User: The target is the bacterial large ribosomal subunit protein bL21.

Target sequence: MDKFAVIRIGGKQYRVSEGEEILVDKLTDLKTLPEVLLIADGEKVEIGKPVLTKSKVTLKVVTEVEKGEKIDIFKYKAKSRERRHVGFRPKYTRLLVQKISN

Starting nanobody sequence: QVQLVESGGGLVQPGGSLRLSCAASGFTFSDHYMNWVRQPPGKGLEWVSDINPSGGTTTYADSVEGRFTIIRDNDKKMVYLQMTSLKTEDTAVYYCARGEVYVLPVIFLEVLKYEGQGTQVTVSS

The predicted pose of the binder on its target:
Amino acid sequence: MDKFAVIRIGGKQYRVSEGEEILVDKLTDLKTLPEVLLIADGEKVEIGKPVLTKSKVTLKVVTEVEKGEKIDIFKYKAKSRERRHVGFRPKYTRLLVQKISN
Amino acid sequence: QVQLVESGGGLVQPGGSLRLSCAASGFTFSDHYMNWVRQPPGKGLEWVSDINPSGGTTTYADSVEGRFTIIRDNDKKMVYLQMTSLKTEDTAVYYCARGEVYVLPVIFLEVLKYEGQGTQVTVSS
Repeated sequence: MDKFAVIRIGGKQYRVSEGEEILVDKLTDLKTLPEVLLIADGEKVEIGKPVLTKSKVTLKVVTEVEKGEKIDIFKYKAKSRERRHVGFRPKYTRLLVQKISN
Repeated sequence: QVQLVESGGGLVQPGGSLRLSCAASGFTFSDHYMNWVRQPPGKGLEWVSDINPSGGTTTYADSVEGRFTIIRDNDKKMVYLQMTSLKTEDTAVYYCARGEVYVLPVIFLEVLKYEGQGTQVTVSS
């Protein structure tokens, strides 16, 4: 049976399976803690309102800050009408999805 | 000040054994999950094993299950990794990490904290 969960972290949703590592936006404090929105186990689907209360997802933060690929950001200055090139490297948290239980 | 000091690494032939040690200080050791995590050459961190605060429950990555054993001694504030049947792919710097656990209604979240410099394990003919 294919089992997965949908978790919400920092306003984004991630479909995850056991043993999977995912990169999420850097977790800065407990105010943006992960929530479980849905668990699917084959044809059975449990949907939270807004979160599930009987299921558990075990997550490990393996790397708290991992730098992603560089992204060029262009800023516009209205006075000069000049676009500035600003390099930016997003920061991520690497999570291991260790277990999904009902 | 929190400290974790890894030791016991070395050069070993495939099929050999090593026991890694991690000495902990500066925190209430018996309140924390403890973990081993490794970094193979040129790769990111790879979780290896954990052990709960009492030492009664252990888990392992699939790649090491059956070959590695995690052990803790809460009186001595030590964590060990007994490695047997070593393979060349086990070559890495090994770190111990203390777990900071956050129990939420449907999420068990453990944040791994690294404080030491690791210990090099090299498995080579």

Every structure and binding effect discussed here is predicted by computation, not measured.

With each chain numbered sequentially, what does valine in place of the binder's Leu112 do?

Model: The predicted effect is strongly negative. Leu112, in the long CDR3 loop, makes a backbone-to-backbone hydrogen bond with target Val61, and with valine the binder has no reliable pose. Valine has the same backbone groups, so side-chain shape presumably helps hold this segment in position. The starting design remains the incumbent, the best so far, on which each change is made.

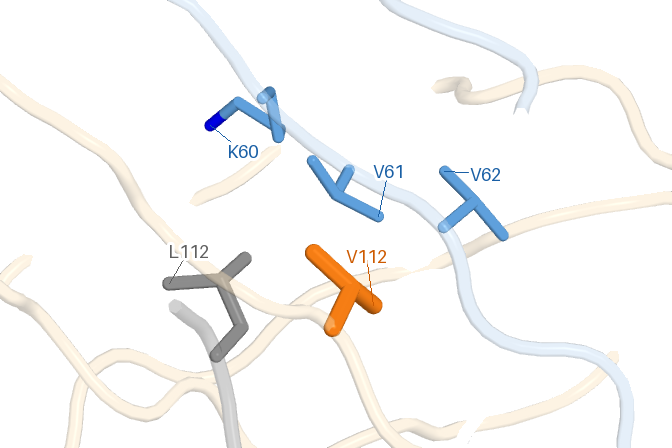
Valine (orange) in place of Leu112 (gray), with target Lys60, Val61 and Val62 in blue. Each close-up shows one of several predicted models, with close polar atoms joined by dashes; only those that persist from model to model count as bonds in the text.

User: And tyrosine in place of Leu112?

Model: This too has a strongly negative predicted effect. The binder cannot be placed with confidence, leaving the bond to target Val61 in doubt. A large ring seems no better a substitute than a short, branched side chain.

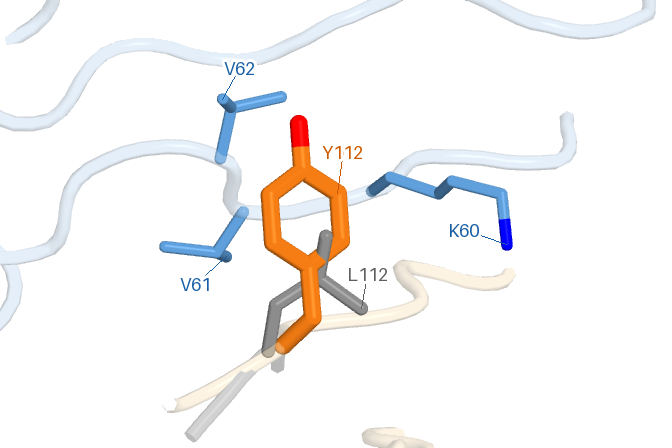
Tyrosine in place of Leu112, overlaid on the earlier pose beside target Lys60, Val61 and Val62.

User: What about histidine in place of Tyr102?

Model: The prediction is negative by a wide margin. Tyr102 rests against target Leu30, whereas the variant finds no convincing position. The smaller, more polar histidine ring may cover that hydrophobic side chain poorly.

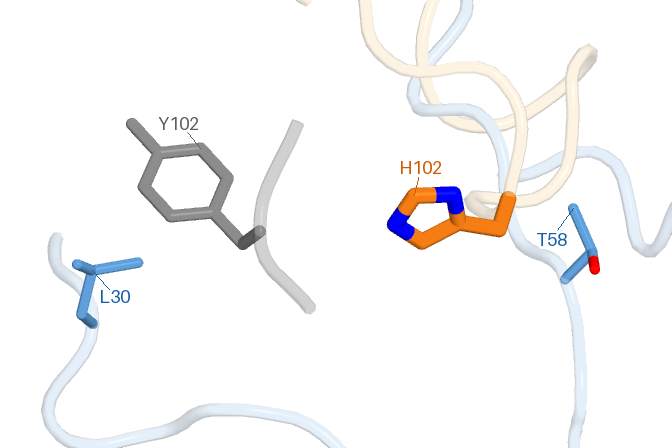
Histidine in place of Tyr102, overlaid on the earlier pose beside target Leu30 and Thr58.

User: How does methionine in place of Tyr114 fare?

Model: Its predicted effect is negative. Tyr114, at the end of CDR3, hydrogen-bonds to the backbone of target Val62, and the variant's placement is uncertain. Methionine lacks tyrosine's hydroxyl, a plausible reason for the decline.

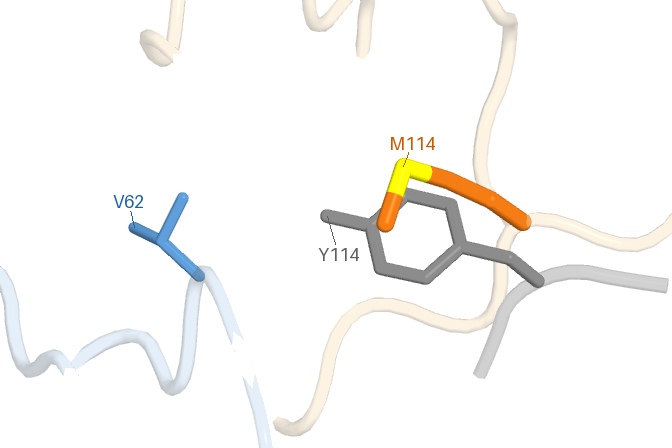
Methionine in place of Tyr114, with target Val62.

User: What happens with asparagine in place of Val106?

Model: The predicted effect is positive, and this variant becomes the incumbent. Valine touches target Val36, Thr53 and Ser55 and pairs its backbone with Val57. Asparagine keeps all of that, reaches target Leu52, and adds hydrogen bonds to the backbone of Leu52, Thr53 and Ser55. Its compact amide probably satisfies polar groups in this target loop that valine's hydrocarbon cannot.

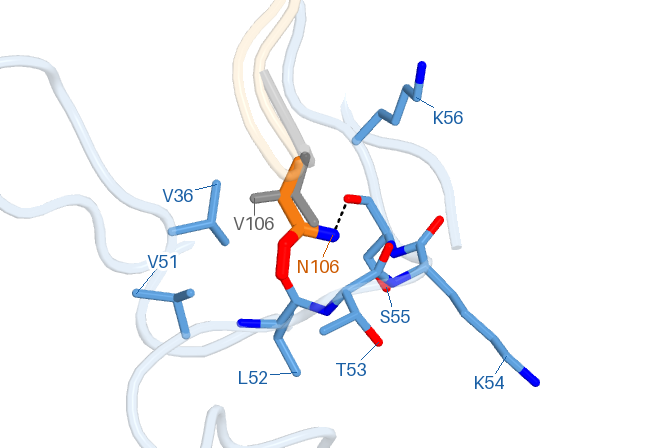
Asparagine in place of Val106, with target Val36 and the stretch from Val51 to Lys56.

User: And isoleucine in place of Val111?

Model: The prediction is essentially neutral, so valine stays. Both side chains lie against target Val61 and Glu64, and the extra carbon finds no new partner.

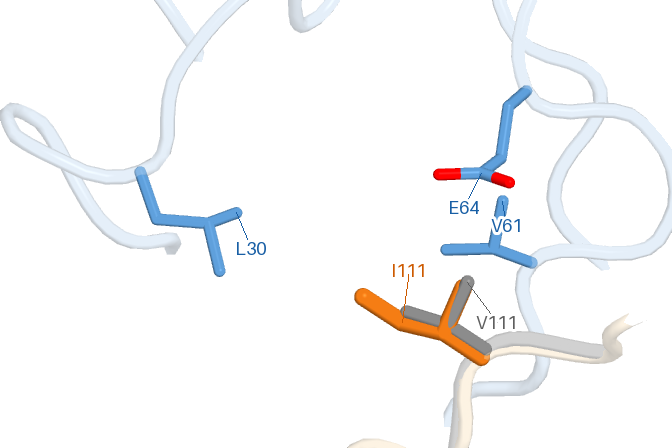
Isoleucine in place of Val111, with target Leu30, Val61 and Glu64.

User: What does leucine in place of Asp50 do?

Model: It has a large negative predicted effect. Asp50, at the edge of CDR2, lies against target Lys60 and forms a salt bridge with it. With leucine, no dependable complex emerges. Leucine is roughly similar in shape but nonpolar, which suggests that the lysine needs a charged or polar partner here.

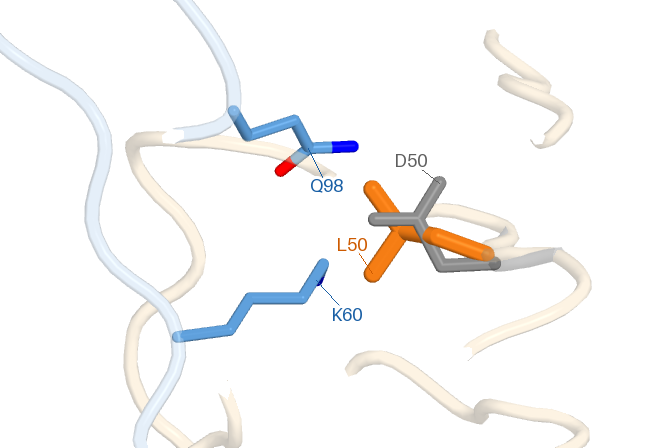
Leucine in place of Asp50, overlaid on the earlier pose beside target Lys60 and Gln98.

User: Now that the binder carries Asn106, what about tyrosine in place of Leu112?

Model: The predicted effect is again strongly negative. Leucine's backbone pairs with target Val61, while the tyrosine variant has no settled pose. The added bonds at position 106 apparently do not compensate.

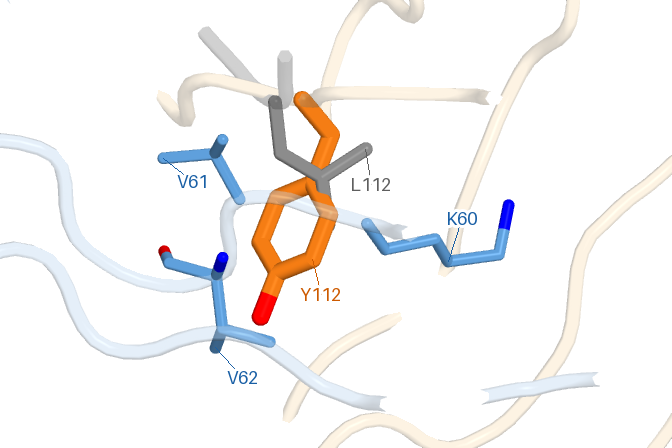
Tyrosine in place of Leu112, superimposed on the earlier pose with target Lys60, Val61 and Val62.

User: How does asparagine in place of Leu109 turn out?

Model: Sharply negative, by the prediction. Leu109 sits against target Leu59, and the variant cannot be positioned reliably. A polar amide is probably a poor match for that hydrophobic contact, unlike at position 106, where it finds backbone partners.

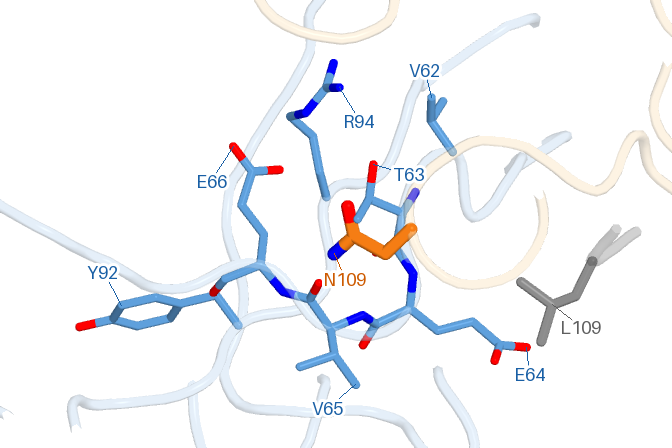
Asparagine in place of Leu109, overlaid on the earlier pose with target Val62 through Glu66, Tyr92 and Arg94.

User: And valine in place of Lys113?

Model: A strongly negative effect is predicted. Lys113 lies along target Glu64 and forms a salt bridge with it, while valine makes no lasting contact with the target. Losing both reach and positive charge likely accounts for the drop.

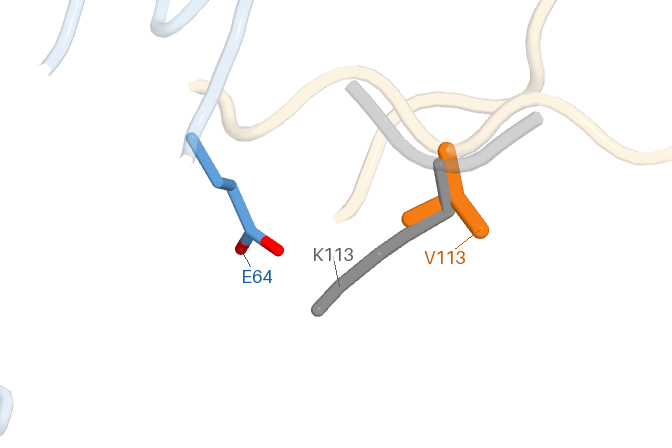
Valine in place of Lys113, with target Glu64.

User: What comes of proline in place of Ile107?

Model: The predicted effect is large and negative. Ile107 nestles among target Pro34, Glu35, Val36 and Leu59, and with proline the binding arrangement becomes uncertain. Proline may fill that patch poorly, or distort the chain between binder residues 106 and 108, which both pair with the target's backbone.

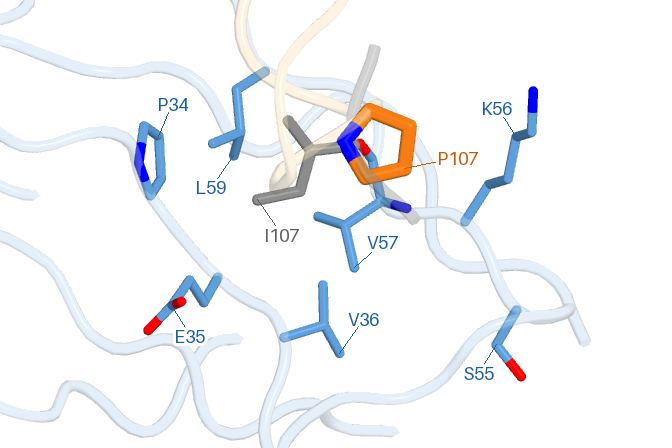
Proline in place of Ile107, overlaid on the earlier pose with target residues including Pro34, Glu35, Val36 and Leu59.

User: What about glutamate in place of Val103?

Model: Here the predicted effect is positive, and Glu103 joins Asn106 in the incumbent. Neither valine nor glutamate touches the target consistently in this comparison, although binder Phe108 gains a contact with target Lys56. Attraction between the glutamate and that lysine is conceivable, but the contacts do not clearly explain the gain.

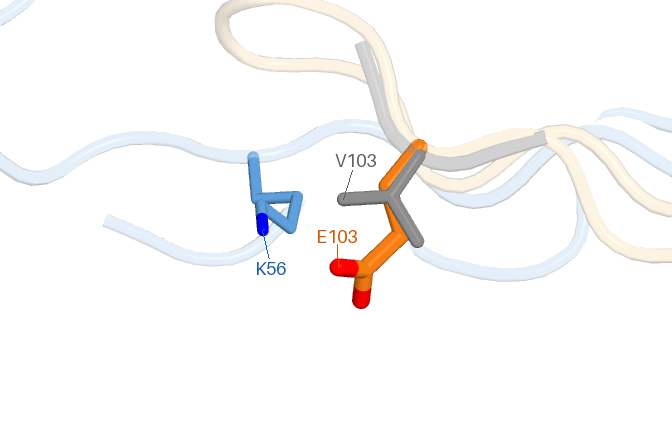
Glutamate in place of Val103, with target Lys56.

User: How does valine in place of Tyr114 do?

Model: This trial comes out strongly negative in the prediction. The hydrogen bond to the backbone of target Val62 disappears, valine finds no stable partner, and binder Lys113 loses its packing against target Glu64. A new salt bridge from binder Glu103 to target Lys56 does not offset this. Like methionine, valine has no hydroxyl, and its shorter reach may add to the cost.

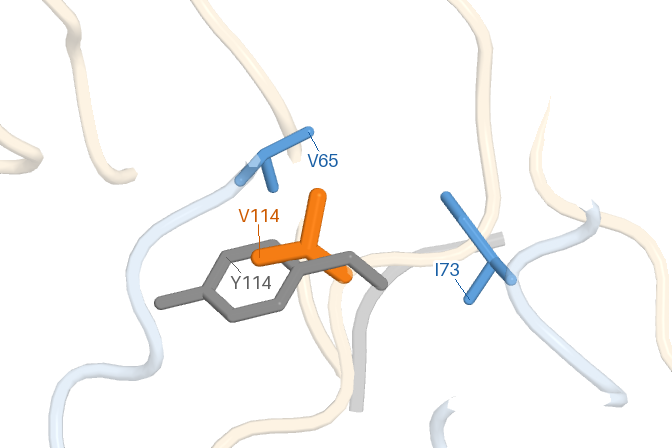
Valine in place of Tyr114, with the old binder overlaid on the new pose beside target Val65 and Ile73.

User: What does isoleucine in place of Val111 do in this incumbent?

Model: Once more the predicted effect is about neutral, and valine is kept. Contacts with target Val61 and Glu64 persist. The salt bridge between binder Glu103 and target Lys56 appears here too, without evident benefit.

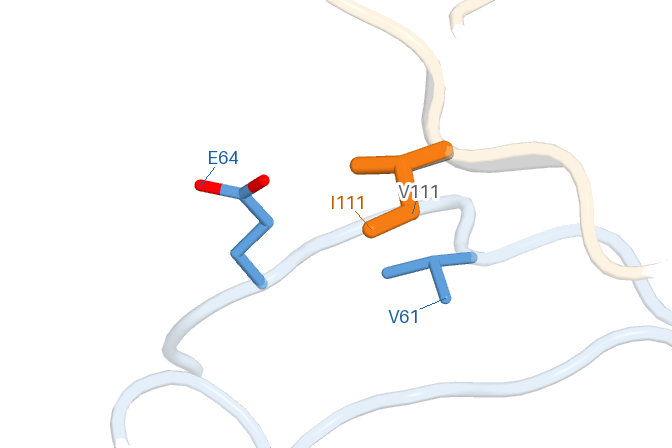
Isoleucine in place of Val111, with target Val61 and Glu64.

User: And lysine in place of Asn106?

Model: That change has a negative predicted effect. Lysine retains the contacts with target Val36 and Leu52, the hydrogen bond to Leu52's backbone and the pairing with Val57. However, it only touches target Ser55, whose backbone asparagine hydrogen-bonds. A long, flexible amine seems to fit this loop less precisely than a short amide.

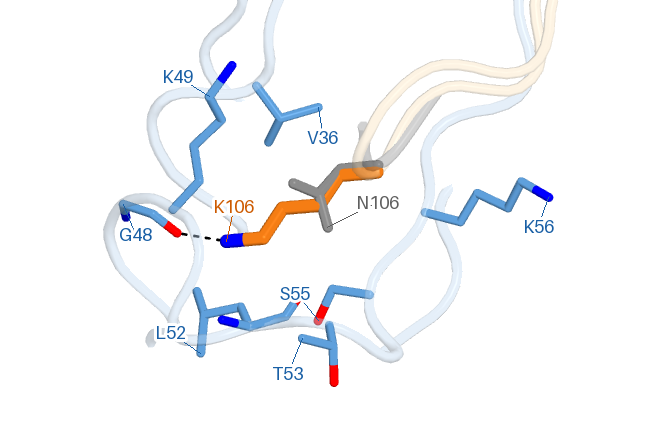
Lysine in place of Asn106, with target residues including Val36, Leu52, Thr53 and Ser55.

User: What happens with phenylalanine in place of Leu112?

Model: The prediction is heavily negative. The backbone pairing with target Val61 gives way to an unreliable pose. Since phenylalanine fares like tyrosine, the hydroxyl is unlikely to be the problem. Taken with valine, this suggests a need for leucine's shape, which the backbone contact alone does not explain.

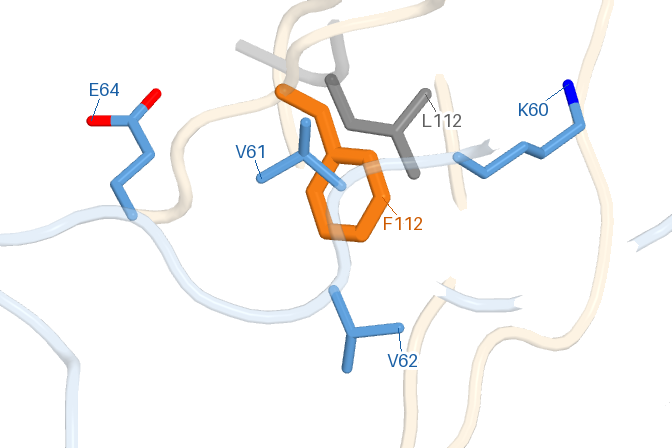
Phenylalanine in place of Leu112, with target Lys60, Val61, Val62 and Glu64.

User: And phenylalanine in place of Asn106?

Model: Its predicted effect is strongly negative. Asparagine hydrogen-bonds to the backbone of target Leu52 and Ser55, whereas this variant has no trustworthy placement. The ring cannot make those bonds, but neither can the original valine, which is accommodated, so bulk probably contributes.

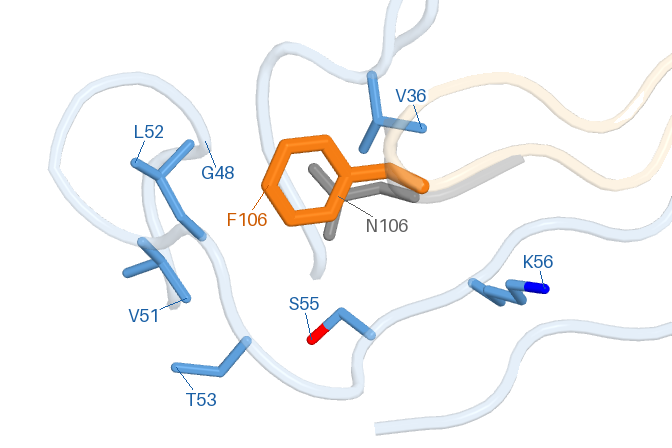
Phenylalanine in place of Asn106, with target residues including Val36, Val51, Leu52 and Ser55.

User: What about asparagine in place of Leu104?

Model: A positive effect is predicted, making this the incumbent. Leucine touches target Leu33 and Pro34, while asparagine keeps only Leu33. Elsewhere, binder Glu103 gains the salt bridge to target Lys56, and binder Leu109 reaches target Leu33. Binder Ile107 loses target Glu35 and Leu59, and binder Phe108 loses target Lys56. The loop may settle more favorably around a smaller, polar residue, but these mixed shifts point to no single cause.

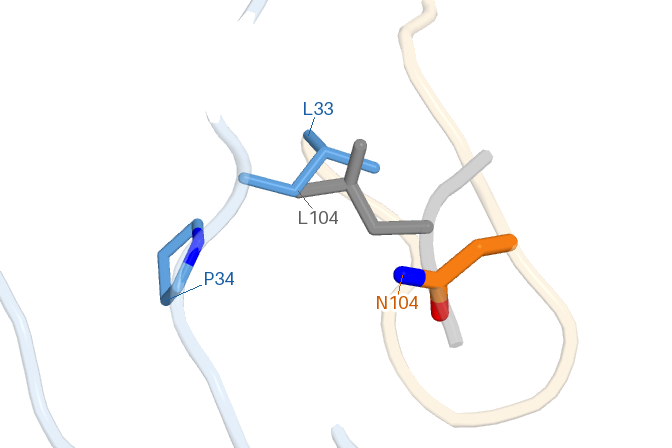
Asparagine in place of Leu104, with target Leu33 and Pro34.

User: Which design is best overall?

Model: The one combining glutamate in place of Val103, asparagine in place of Leu104 and asparagine in place of Val106. Relative to the start, the predicted effect is strongly positive, and the interface is modelled with confidence.

Final sequence: QVQLVESGGGLVQPGGSLRLSCAASGFTFSDHYMNWVRQPPGKGLEWVSDINPSGGTTTYADSVEGRFTIIRDNDKKMVYLQMTSLKTEDTAVYYCARGEVYENPNIFLEVLKYEGQGTQVTVSS

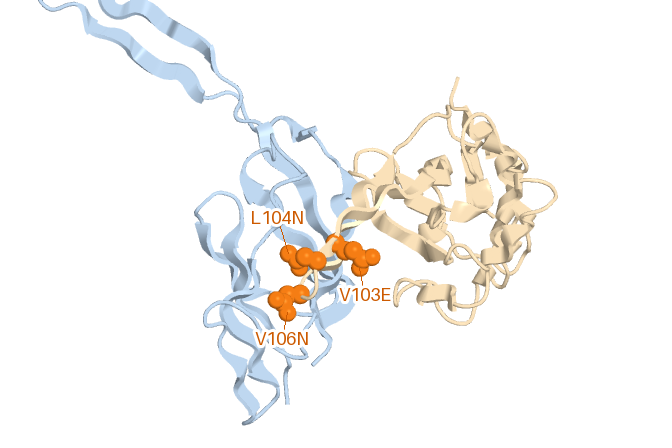
The whole final complex, with the target pale blue, the binder pale orange and the changed side chains as orange spheres.

User: What does this target want from a binder?

Model: The predictions favor a CDR3 that runs alongside a target strand, with binder residues 106, 108, 110 and 112 pairing backbone to backbone with target Val57, Leu59 and Val61. Hydrophobic side chains support it: binder Ile107 against target Pro34 and Val36, Leu109 against target Leu33 and Leu59, and valine or isoleucine at 111 against target Val61. Leucine is preferred at 112, and tyrosine over histidine at 102.

Around that core, they favor complementary charges: binder Asp50 and Glu110 at target Lys60, binder Lys113 at target Glu64 and, less certainly as a source of benefit, binder Glu103 at target Lys56. Asparagine at 106 and tyrosine at 114 supply hydrogen bonds to the target's backbone, and asparagine is preferred to leucine at 104. Binder Asn35, Trp47 and Thr59 add contacts around target Lys60, Leu96 and Gln98, though no trial varies them.

The predictions argue against aromatic rings at 106 or 112, valine at 112, lysine at 106, proline at 107, a polar amide at 109, and nonpolar replacements for Asp50, Lys113 or Tyr114.